Mutating a minibinder against a SprT-like protein

The starting design is a 65-residue minibinder with three helices. It rests its second and third helices, and the loop between them, against a SprT-like domain-containing protein from the Patescibacteria group.

Target sequence: MKIVFSYSPIEELKEAASLVLHKQEYAHLRSVVWPSVSRFISFDRNANKEIKRLESIWLRVANDTNQAFHDLSIKDLGNVTCYVHGISCEGWFNVNKNAIHVRTTNVVNNDERELIETIIHELLHLATYRQELTYEQREKIVDEYLNKPQFKKILGRT

Starting binder: SLREVIEEEGDDYVEQYRARVAEAGGKGDEGAARFRRILRILAESDMSDEEMLAVIEAYEAEAAQ

In silico complex, binder last:
Amino acid sequence: MKIVFSYSPIEELKEAASLVLHKQEYAHLRSVVWPSVSRFISFDRNANKEIKRLESIWLRVANDTNQAFHDLSIKDLGNVTCYVHGISCEGWFNVNKNAIHVRTTNVVNNDERELIETIIHELLHLATYRQELTYEQREKIVDEYLNKPQFKKILGRT
Amino acid sequence: SLREVIEEEGDDYVEQYRARVAEAGGKGDEGAARFRRILRILAESDMSDEEMLAVIEAYEAEAAQ
Repeated sequence: MKIVFSYSPIEELKEAASLVLHKQEYAHLRSVVWPSVSRFISFDRNANKEIKRLESIWLRVANDTNQAFHDLSIKDLGNVTCYVHGISCEGWFNVNKNAIHVRTTNVVNNDERELIETIIHELLHLATYRQELTYEQREKIVDEYLNKPQFKKILGRT
Repeated sequence: SLREVIEEEGDDYVEQYRARVAEAGGKGDEGAARFRRILRILAESDMSDEEMLAVIEAYEAEAAQ
């Protein structure tokens, strides 16, 4: 599995539209990571730096993550696009595009480990996705994998 | 289509945005340049009219604050 980190201003504005169209569902994001002209322009100007930062962070764990996928017989995803964002949820995924999305701003404790955890969490969603399952069932499957020793080691959990 | 409206009337929307920012005490020309960039991205995208309108309306409302 290889991750290509990318910025798409179209993907950022699609997410802005989703937040605005679903205000009640995302009310908890309003004060911190809500779309605005200033936030869009600021992130757009810094997106290349954010891509390079995530590439460096991911390089530290990419081999161990691939080994964990292999050891646990998790589906090989091939080439995955990871879109970087300045707004919205910490992470999400798109099965149809073989893509994940990560918010790189306002990360809890400014911690690289939180970014790694988000990336792995969304990769596991791509790899274990079954359309017939509920949201809660999909989250349970991902959480069960994250509790395996191979992922606990990567994430520094005991 | 909203894309066609943006292509034909985009300058009018940008000027309205500039004026709103200036009336709110902001930097109108800088705001106009930022909003024009957003309109260009929307017009080049595969976003639906509903999605594009949601972004435009939200950012116009921001200018009034």

The binder covers a largely nonpolar patch that includes target Leu13, Ala17, Val20, Val37 and Phe40, with salt bridges to target Lys14 and Asp44. All structures and binding outcomes here are computed, and none is measured. Each mutant is compared with the parent, the best design up to that point.

1. Problem: In helix 2, binder Arg37 forms a salt bridge with target Asp44. In helix 3, Tyr59 lies against target Pro35, Ser36 and Val37. Would you expect valine in place of Arg37 and proline in place of Tyr59 to help engagement? Solution: No, they are predicted to hinder it severely, and no reliable pose emerges. Valine cannot form a salt bridge and proline disrupts helices, so either could be responsible.

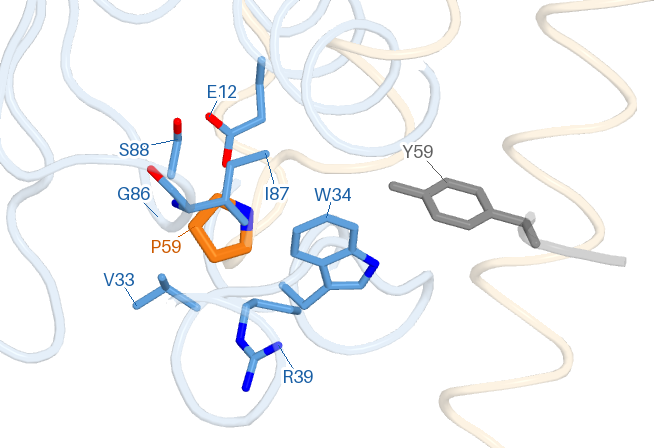
Proline in place of Tyr59, overlaid on the parent's pose near target Val33, Trp34 and Arg39, with the old side chain gray, the new one orange and target residues blue. In every panel, a dashed line is a polar contact in that particular model; the text follows the consensus of the predictions, so the two can differ.

2. Problem: Binder Tyr17, in helix 1, grazes target Val37, and Glu51, in helix 3, meets target Ala17. Before I order phenylalanine in place of Tyr17 and glutamine in place of Glu51, do they hurt binding? Solution: Yes, predicted binding suffers badly, with no dependable placement. Only a hydroxyl and a charge are removed, and the parent's contacts do not explain so large a loss.

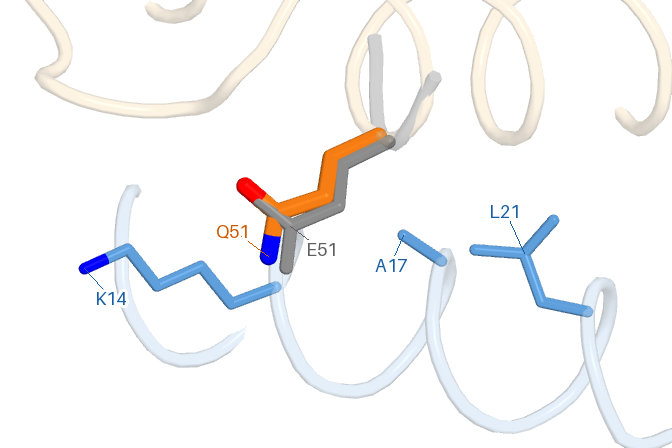
Glutamine in place of Glu51, with target Lys14, Ala17 and Leu21.

3. Problem: Binder Ile38, in helix 2, presses against target Val37 and Phe40, while Tyr17 skims Val37. Does leucine in place of both Tyr17 and Ile38 undermine what the parent does well? Solution: Yes, the prediction is far worse and the pose uncertain. Leucine branches differently from isoleucine, so shape may matter here, though losing the tyrosine ring could also be the cause.

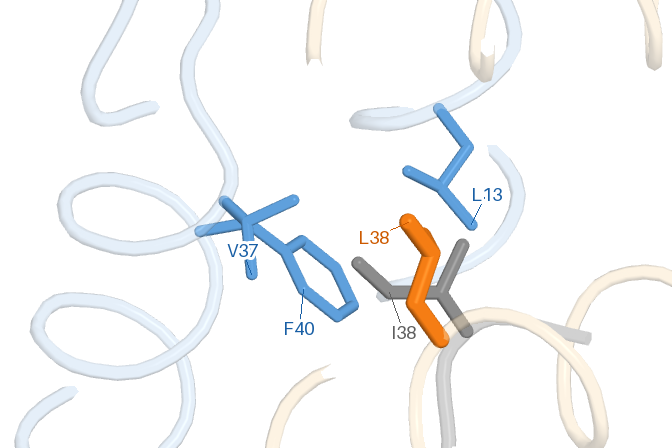
Leucine in place of Ile38, with target Leu13, Val37 and Phe40.

4. Problem: Binder Met47, in the loop, lies on target Leu13 and Lys14, and Tyr59 covers target Pro35 through Val37. Do lysine in place of Met47 and phenylalanine in place of Tyr59 sacrifice binding strength? Solution: Yes, predicted strength drops sharply, and the binder finds no convincing position. Phenylalanine keeps the ring, so the likelier cause is a positive charge beside the target's leucine and lysine.

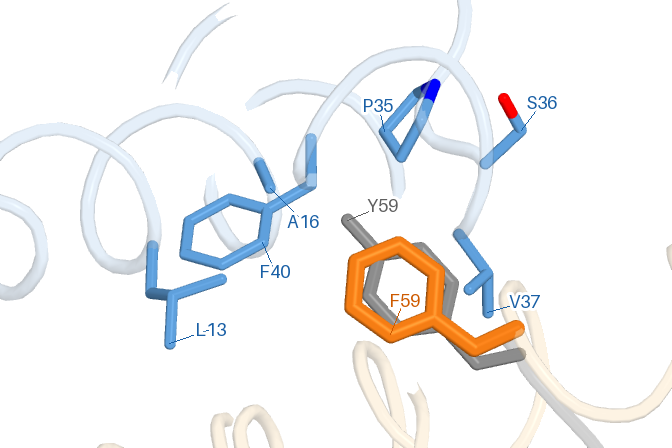
Phenylalanine in place of Tyr59, with target Leu13, Pro35, Ser36 and Val37.

5. Problem: In helix 3, binder Glu50 touches target Leu21, while Glu62 contacts target Ser36 and Val37 and hydrogen-bonds to the latter's backbone. Should isoleucine in place of Glu50 and glycine in place of Glu62 help engagement? Solution: No, they are expected to hinder it greatly, leaving no trustworthy pose. Glycine has no side chain to make that bond, and both replacements favor helices less than glutamate does.

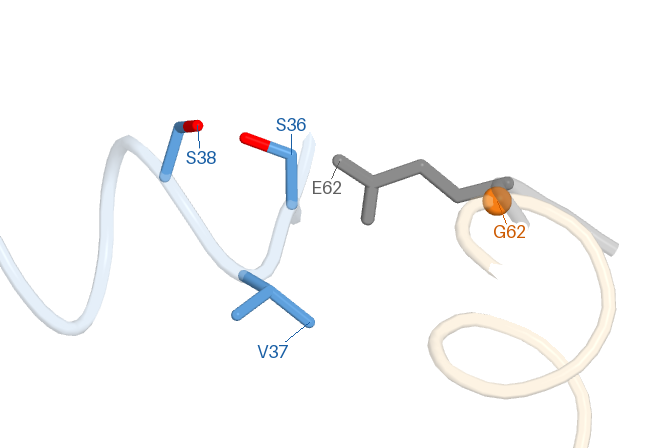
Glycine in place of Glu62, with target Ser36, Val37 and Ser38.

6. Problem: Binder Asp46, in the loop, pairs with target Lys14, and Glu62 bonds to the backbone of target Val37. Before I order alanine in place of Asp46 and aspartate in place of Glu62, do they hurt binding? Solution: Yes, computed binding suffers heavily, and the pose is unresolved. Alanine cannot keep the salt bridge, a plausible cause, although the change at 62 may contribute.

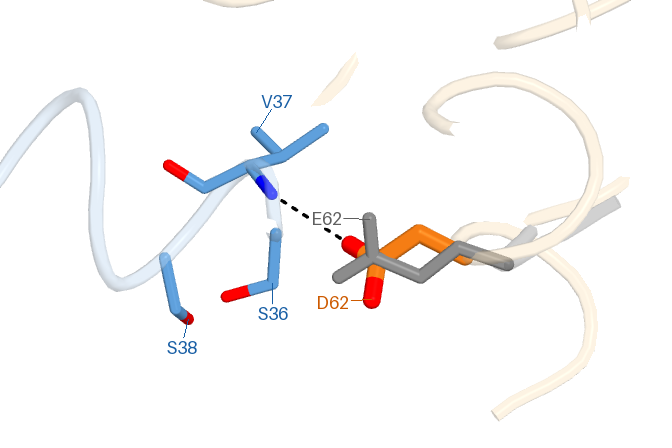
Aspartate in place of Glu62, with target Ser36, Val37 and Ser38.

7. Problem: Binder Met47 covers target Leu13 and Lys14, and Tyr59 covers target Pro35 through Val37. Do glycine in place of Met47 and lysine in place of Tyr59 undermine the parent's fit? Solution: Yes, the mutant is predicted to be far worse, with no credible pose. Two large packing groups disappear together, probably leaving nonpolar target surface poorly covered.

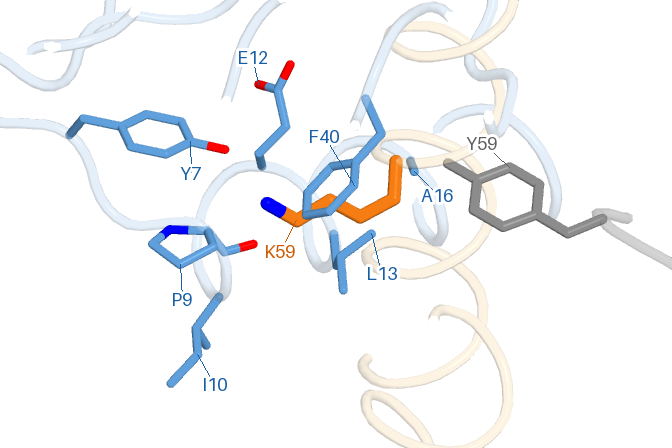
Lysine in place of Tyr59, overlaid on the parent's pose near target Leu13, Ala16 and Phe40.

8. Problem: Binder Asp46 bridges to target Lys14, and Ala58, in helix 3, touches target Val20. Do glutamate in place of Asp46 and valine in place of Ala58 sacrifice strength? Solution: Yes, much of the modelled strength goes. Binder Val58 reaches target Pro35 as well as Val20, but Glu46 holds no lasting contact. The salt bridge may need aspartate's length as well as its charge, and valine may also strain the helix.

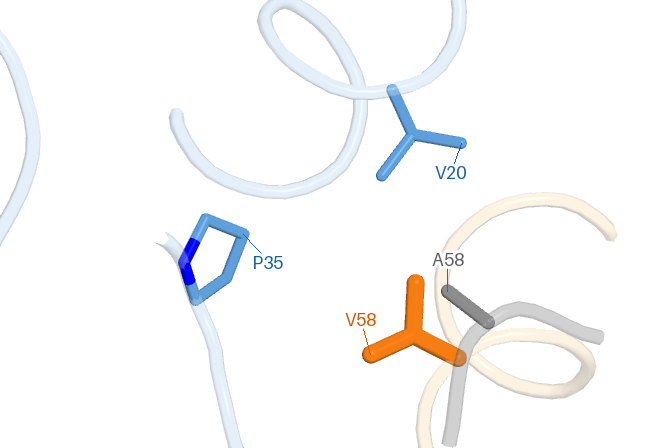
Valine in place of Ala58, with target Val20 and Pro35.

9. Problem: Binder Ile41, in helix 2, nestles among target Pro9, Ile10, Leu13 and Phe40, and Asp46 pairs with target Lys14. Would you expect glutamate in place of Ile41 and tryptophan in place of Asp46 to help? Solution: No, predicted engagement is far poorer, without a settled pose. Burying an acid among nonpolar residues is probably costly, and tryptophan cannot supply the salt bridge.

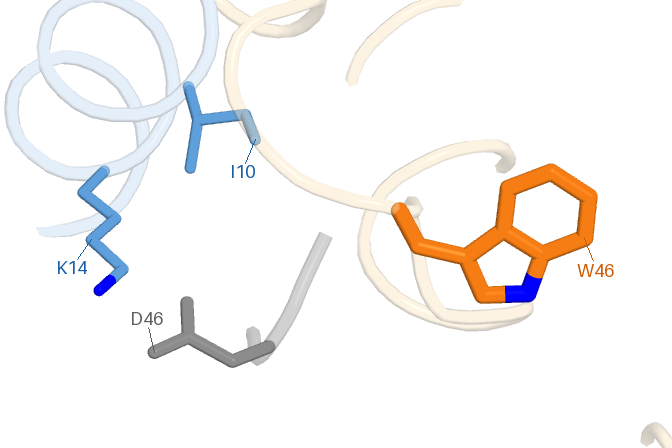
Tryptophan in place of Asp46, overlaid on the parent's pose near target Ile10 and Lys14.

10. Problem: Binder Arg34, in helix 2, contacts target Val37 and Ile41, close to the like charge of target Arg45. Binder Glu62 touches target Ser36 and Val37. Before I order glutamate in place of Arg34 and serine in place of Glu62, do they hurt binding? Solution: No, the prediction is essentially neutral, and the parent stays. Binder Glu34 keeps target Ile41 and forms a salt bridge with Arg45, while Ser62 keeps target Ser36 and the backbone bond to Val37. Both stop packing on Val37, which may offset the better charge pairing and a few contacts gained elsewhere.

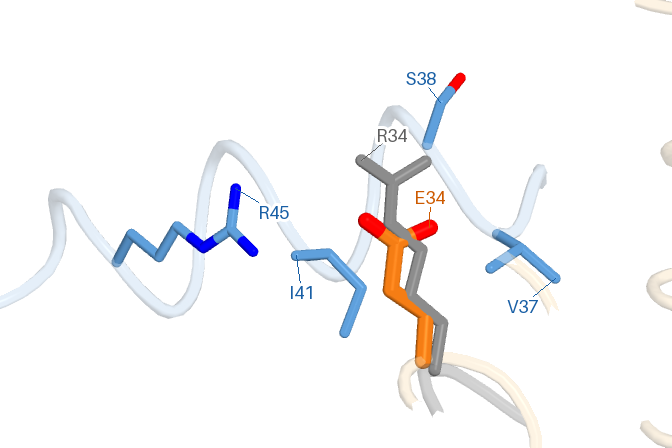
Glutamate in place of Arg34, with target Val37, Ile41 and Arg45.

11. Problem: Binder Arg34 rests on target Val37 and Ile41, and Met47 on target Leu13 and Lys14. Do methionine in place of Arg34 and aspartate in place of Met47 undermine the parent? Solution: Yes, severely in the prediction, which yields no reliable pose. Aspartate, like lysine and glycine, probably covers target Leu13 poorly, though the effect of binder Met34 cannot be separated out.

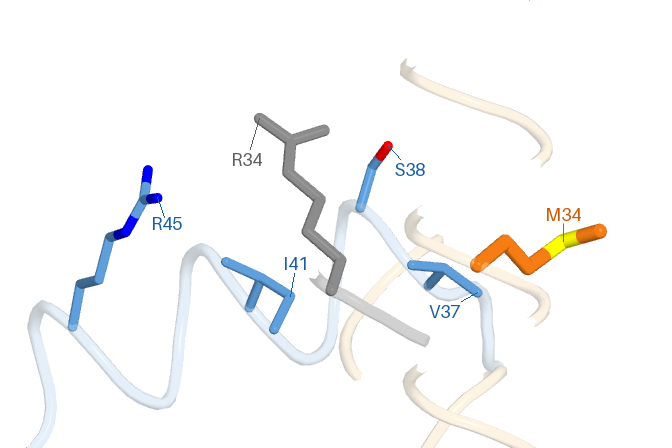
Methionine in place of Arg34, overlaid on the parent's pose near target Val37, Ile41 and Arg45.

12. Problem: Binder Arg20, in helix 1, has no persistent target contact, while Tyr59 meets target Pro35, Ser36 and Val37. Do lysine in place of Arg20 and phenylalanine in place of Tyr59 sacrifice strength? Solution: No, predicted strength improves, and this mutant becomes the parent. Binder Lys20 makes no steady contact either, but Phe59 keeps the tyrosine's partners and adds target Leu13. Binder Tyr17 settles onto target Val37, while Glu62 loses its backbone bond and a little packing is lost elsewhere. A ring without a hydroxyl may suit this nonpolar site, although Lys20 could help indirectly. The result also points to Lys47 as the trouble in mutant 4.

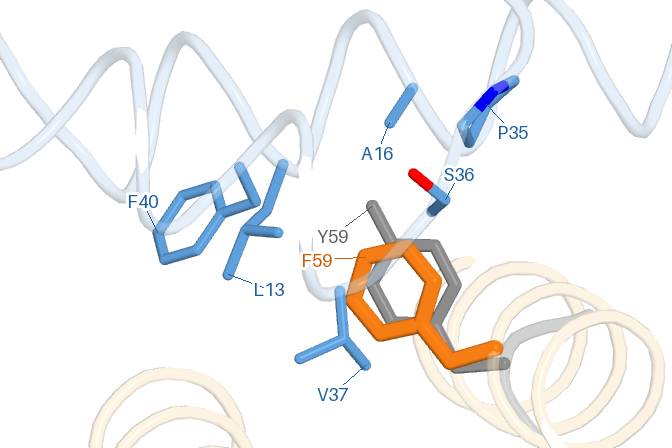
Phenylalanine in place of Tyr59, with target Leu13, Ala16, Pro35, Val37 and Phe40.

13. Problem: Binder Glu50 touches target Leu21, and Glu62 now rests on target Ser36. Should arginine in place of Glu50 and lysine in place of Glu62 help engagement? Solution: No, they are predicted to hinder it greatly. Both keep their partners, and binder Lys62 and Ala58 even gain target Trp34, so contacts do not explain the loss. Reversing two charges may be unfavorable against a face bearing target Lys14 and Arg30.

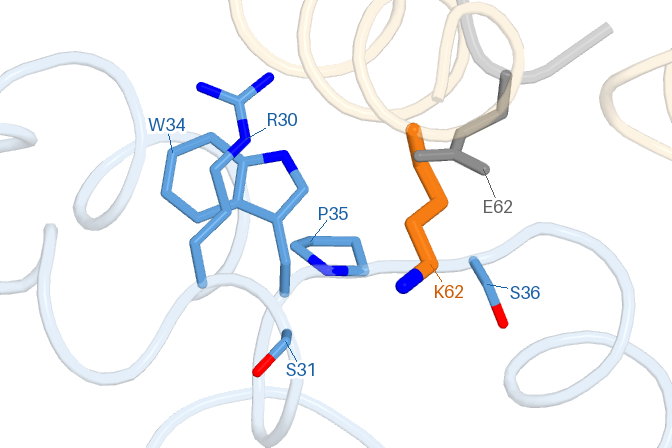
Lysine in place of Glu62, with target Arg30, Trp34 and Ser36.

14. Problem: Binder Tyr17 lies on target Val37, and Arg34 on target Val37 and Ile41, near Arg45. Before I order tryptophan in place of Tyr17 and asparagine in place of Arg34, do they hurt binding? Solution: Yes, predicted binding suffers. Binder Trp17 makes no stable contact, and Asn34 keeps only target Ile41. Losing both contacts with Val37 may outweigh relief from the charge repulsion.

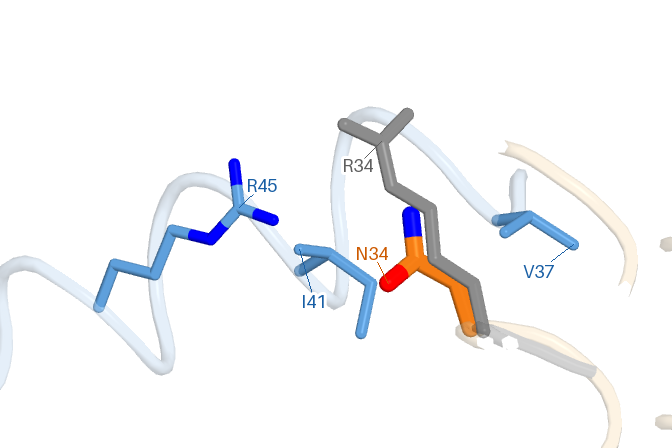
Asparagine in place of Arg34, with target Val37, Ile41 and Arg45.

15. Problem: In helix 2, binder Arg34 touches target Val37 and Ile41 beside Arg45, and Leu42 contacts target Leu13. Do glutamine in place of Arg34 and methionine in place of Leu42 undermine the parent? Solution: No, they are predicted to build on it, and this mutant becomes the parent. Binder Gln34 keeps target Ile41 without the repulsion. Binder Met42 only brushes target Leu13, but Ile38 now reaches it. Charge relief alone did not secure a gain in other mutants at 34, so repacking may share the credit.

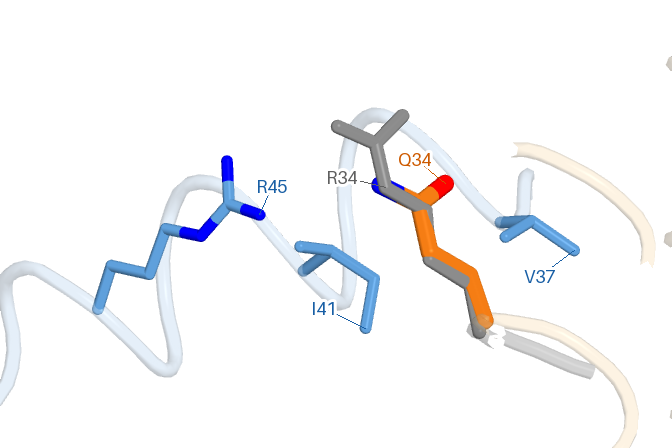
Glutamine in place of Arg34, with target Val37, Ile41 and Arg45.

16. Problem: Binder Ser45, in the loop, touches target Ile10, and Glu50 touches target Leu21. Do alanine in place of Ser45 and tyrosine in place of Glu50 sacrifice strength? Solution: Yes, computed strength falls. Both keep their partners, but binder Asp46 loses its salt bridge to target Lys14, and Ala54 and Val55 lose target Ala17 and Leu13, respectively. Binder Ile41 gains target Pro9, yet the loop and helix 3 seem to sit less well.

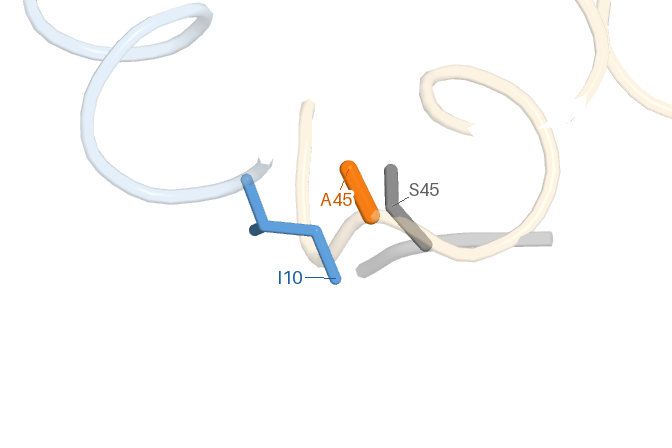
Alanine in place of Ser45, with target Ile10.

17. Problem: Binder Ile38 sits among target Leu13, Val37 and Phe40, and Asp46 pairs with target Lys14. Would you expect arginine in place of Ile38 and asparagine in place of Asp46 to help? Solution: No, predicted engagement is far worse, and no dependable pose appears. A bulky charged group probably fits the nonpolar site badly, and neutral asparagine cannot form the salt bridge.

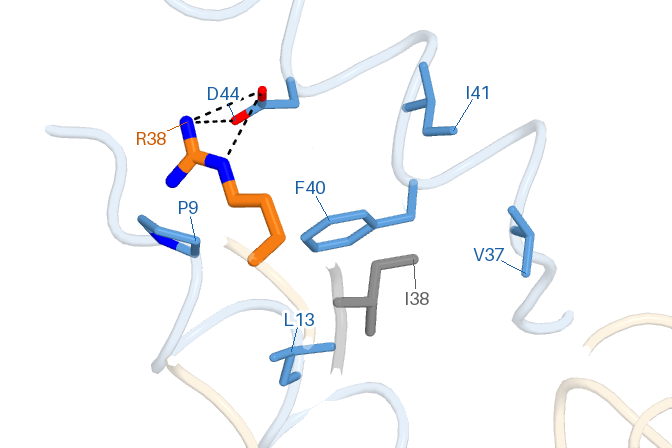
Arginine in place of Ile38, with target Leu13, Val37 and Phe40.

The best design overall is mutant 15, which carries Lys20, Gln34, Met42 and Phe59. It is predicted to bind far better than the start, and its interface is modelled with confidence.

Final binder: SLREVIEEEGDDYVEQYRAKVAEAGGKGDEGAAQFRRILRIMAESDMSDEEMLAVIEAFEAEAAQ

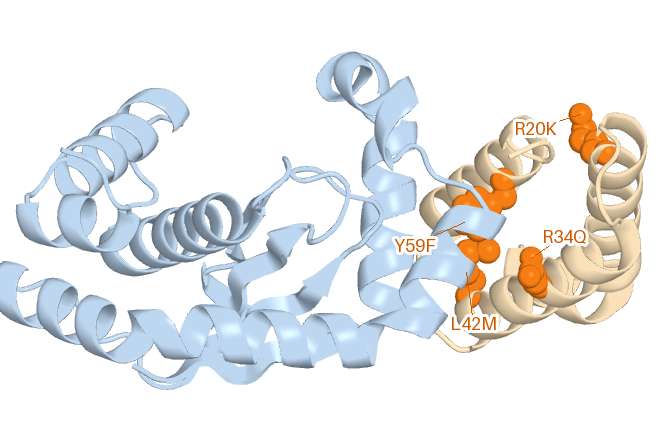
The whole final complex, with the target pale blue, the binder pale orange and side chains that differ from the start as orange spheres.

What does this target want? The predictions favor a nonpolar center, with binder Ile38, Ile41, Met47, Val55 and Phe59 gathered around target Leu13. Isoleucine at 38 also covers target Val37 and Phe40, phenylalanine at 59 spans target Pro35 through Val37, and tyrosine at 17 adds to the cover on Val37. Small alanines at binder 54 and 58 lie against target Val20.

Around that center, the predictions favor opposite charges: binder Asp46 with target Lys14, binder Arg37 with target Asp44, and binder Glu62 with target Arg30. At binder 34, near target Arg45, the best design has neutral glutamine.

They argue against charges at binder 38, 41, 47 or 59, proline or glycine in the contacting helices, positive residues at 50 and 62 together, and replacing Tyr17 or Asp46, even conservatively. Because every mutation comes paired with another, each of these preferences remains an inference.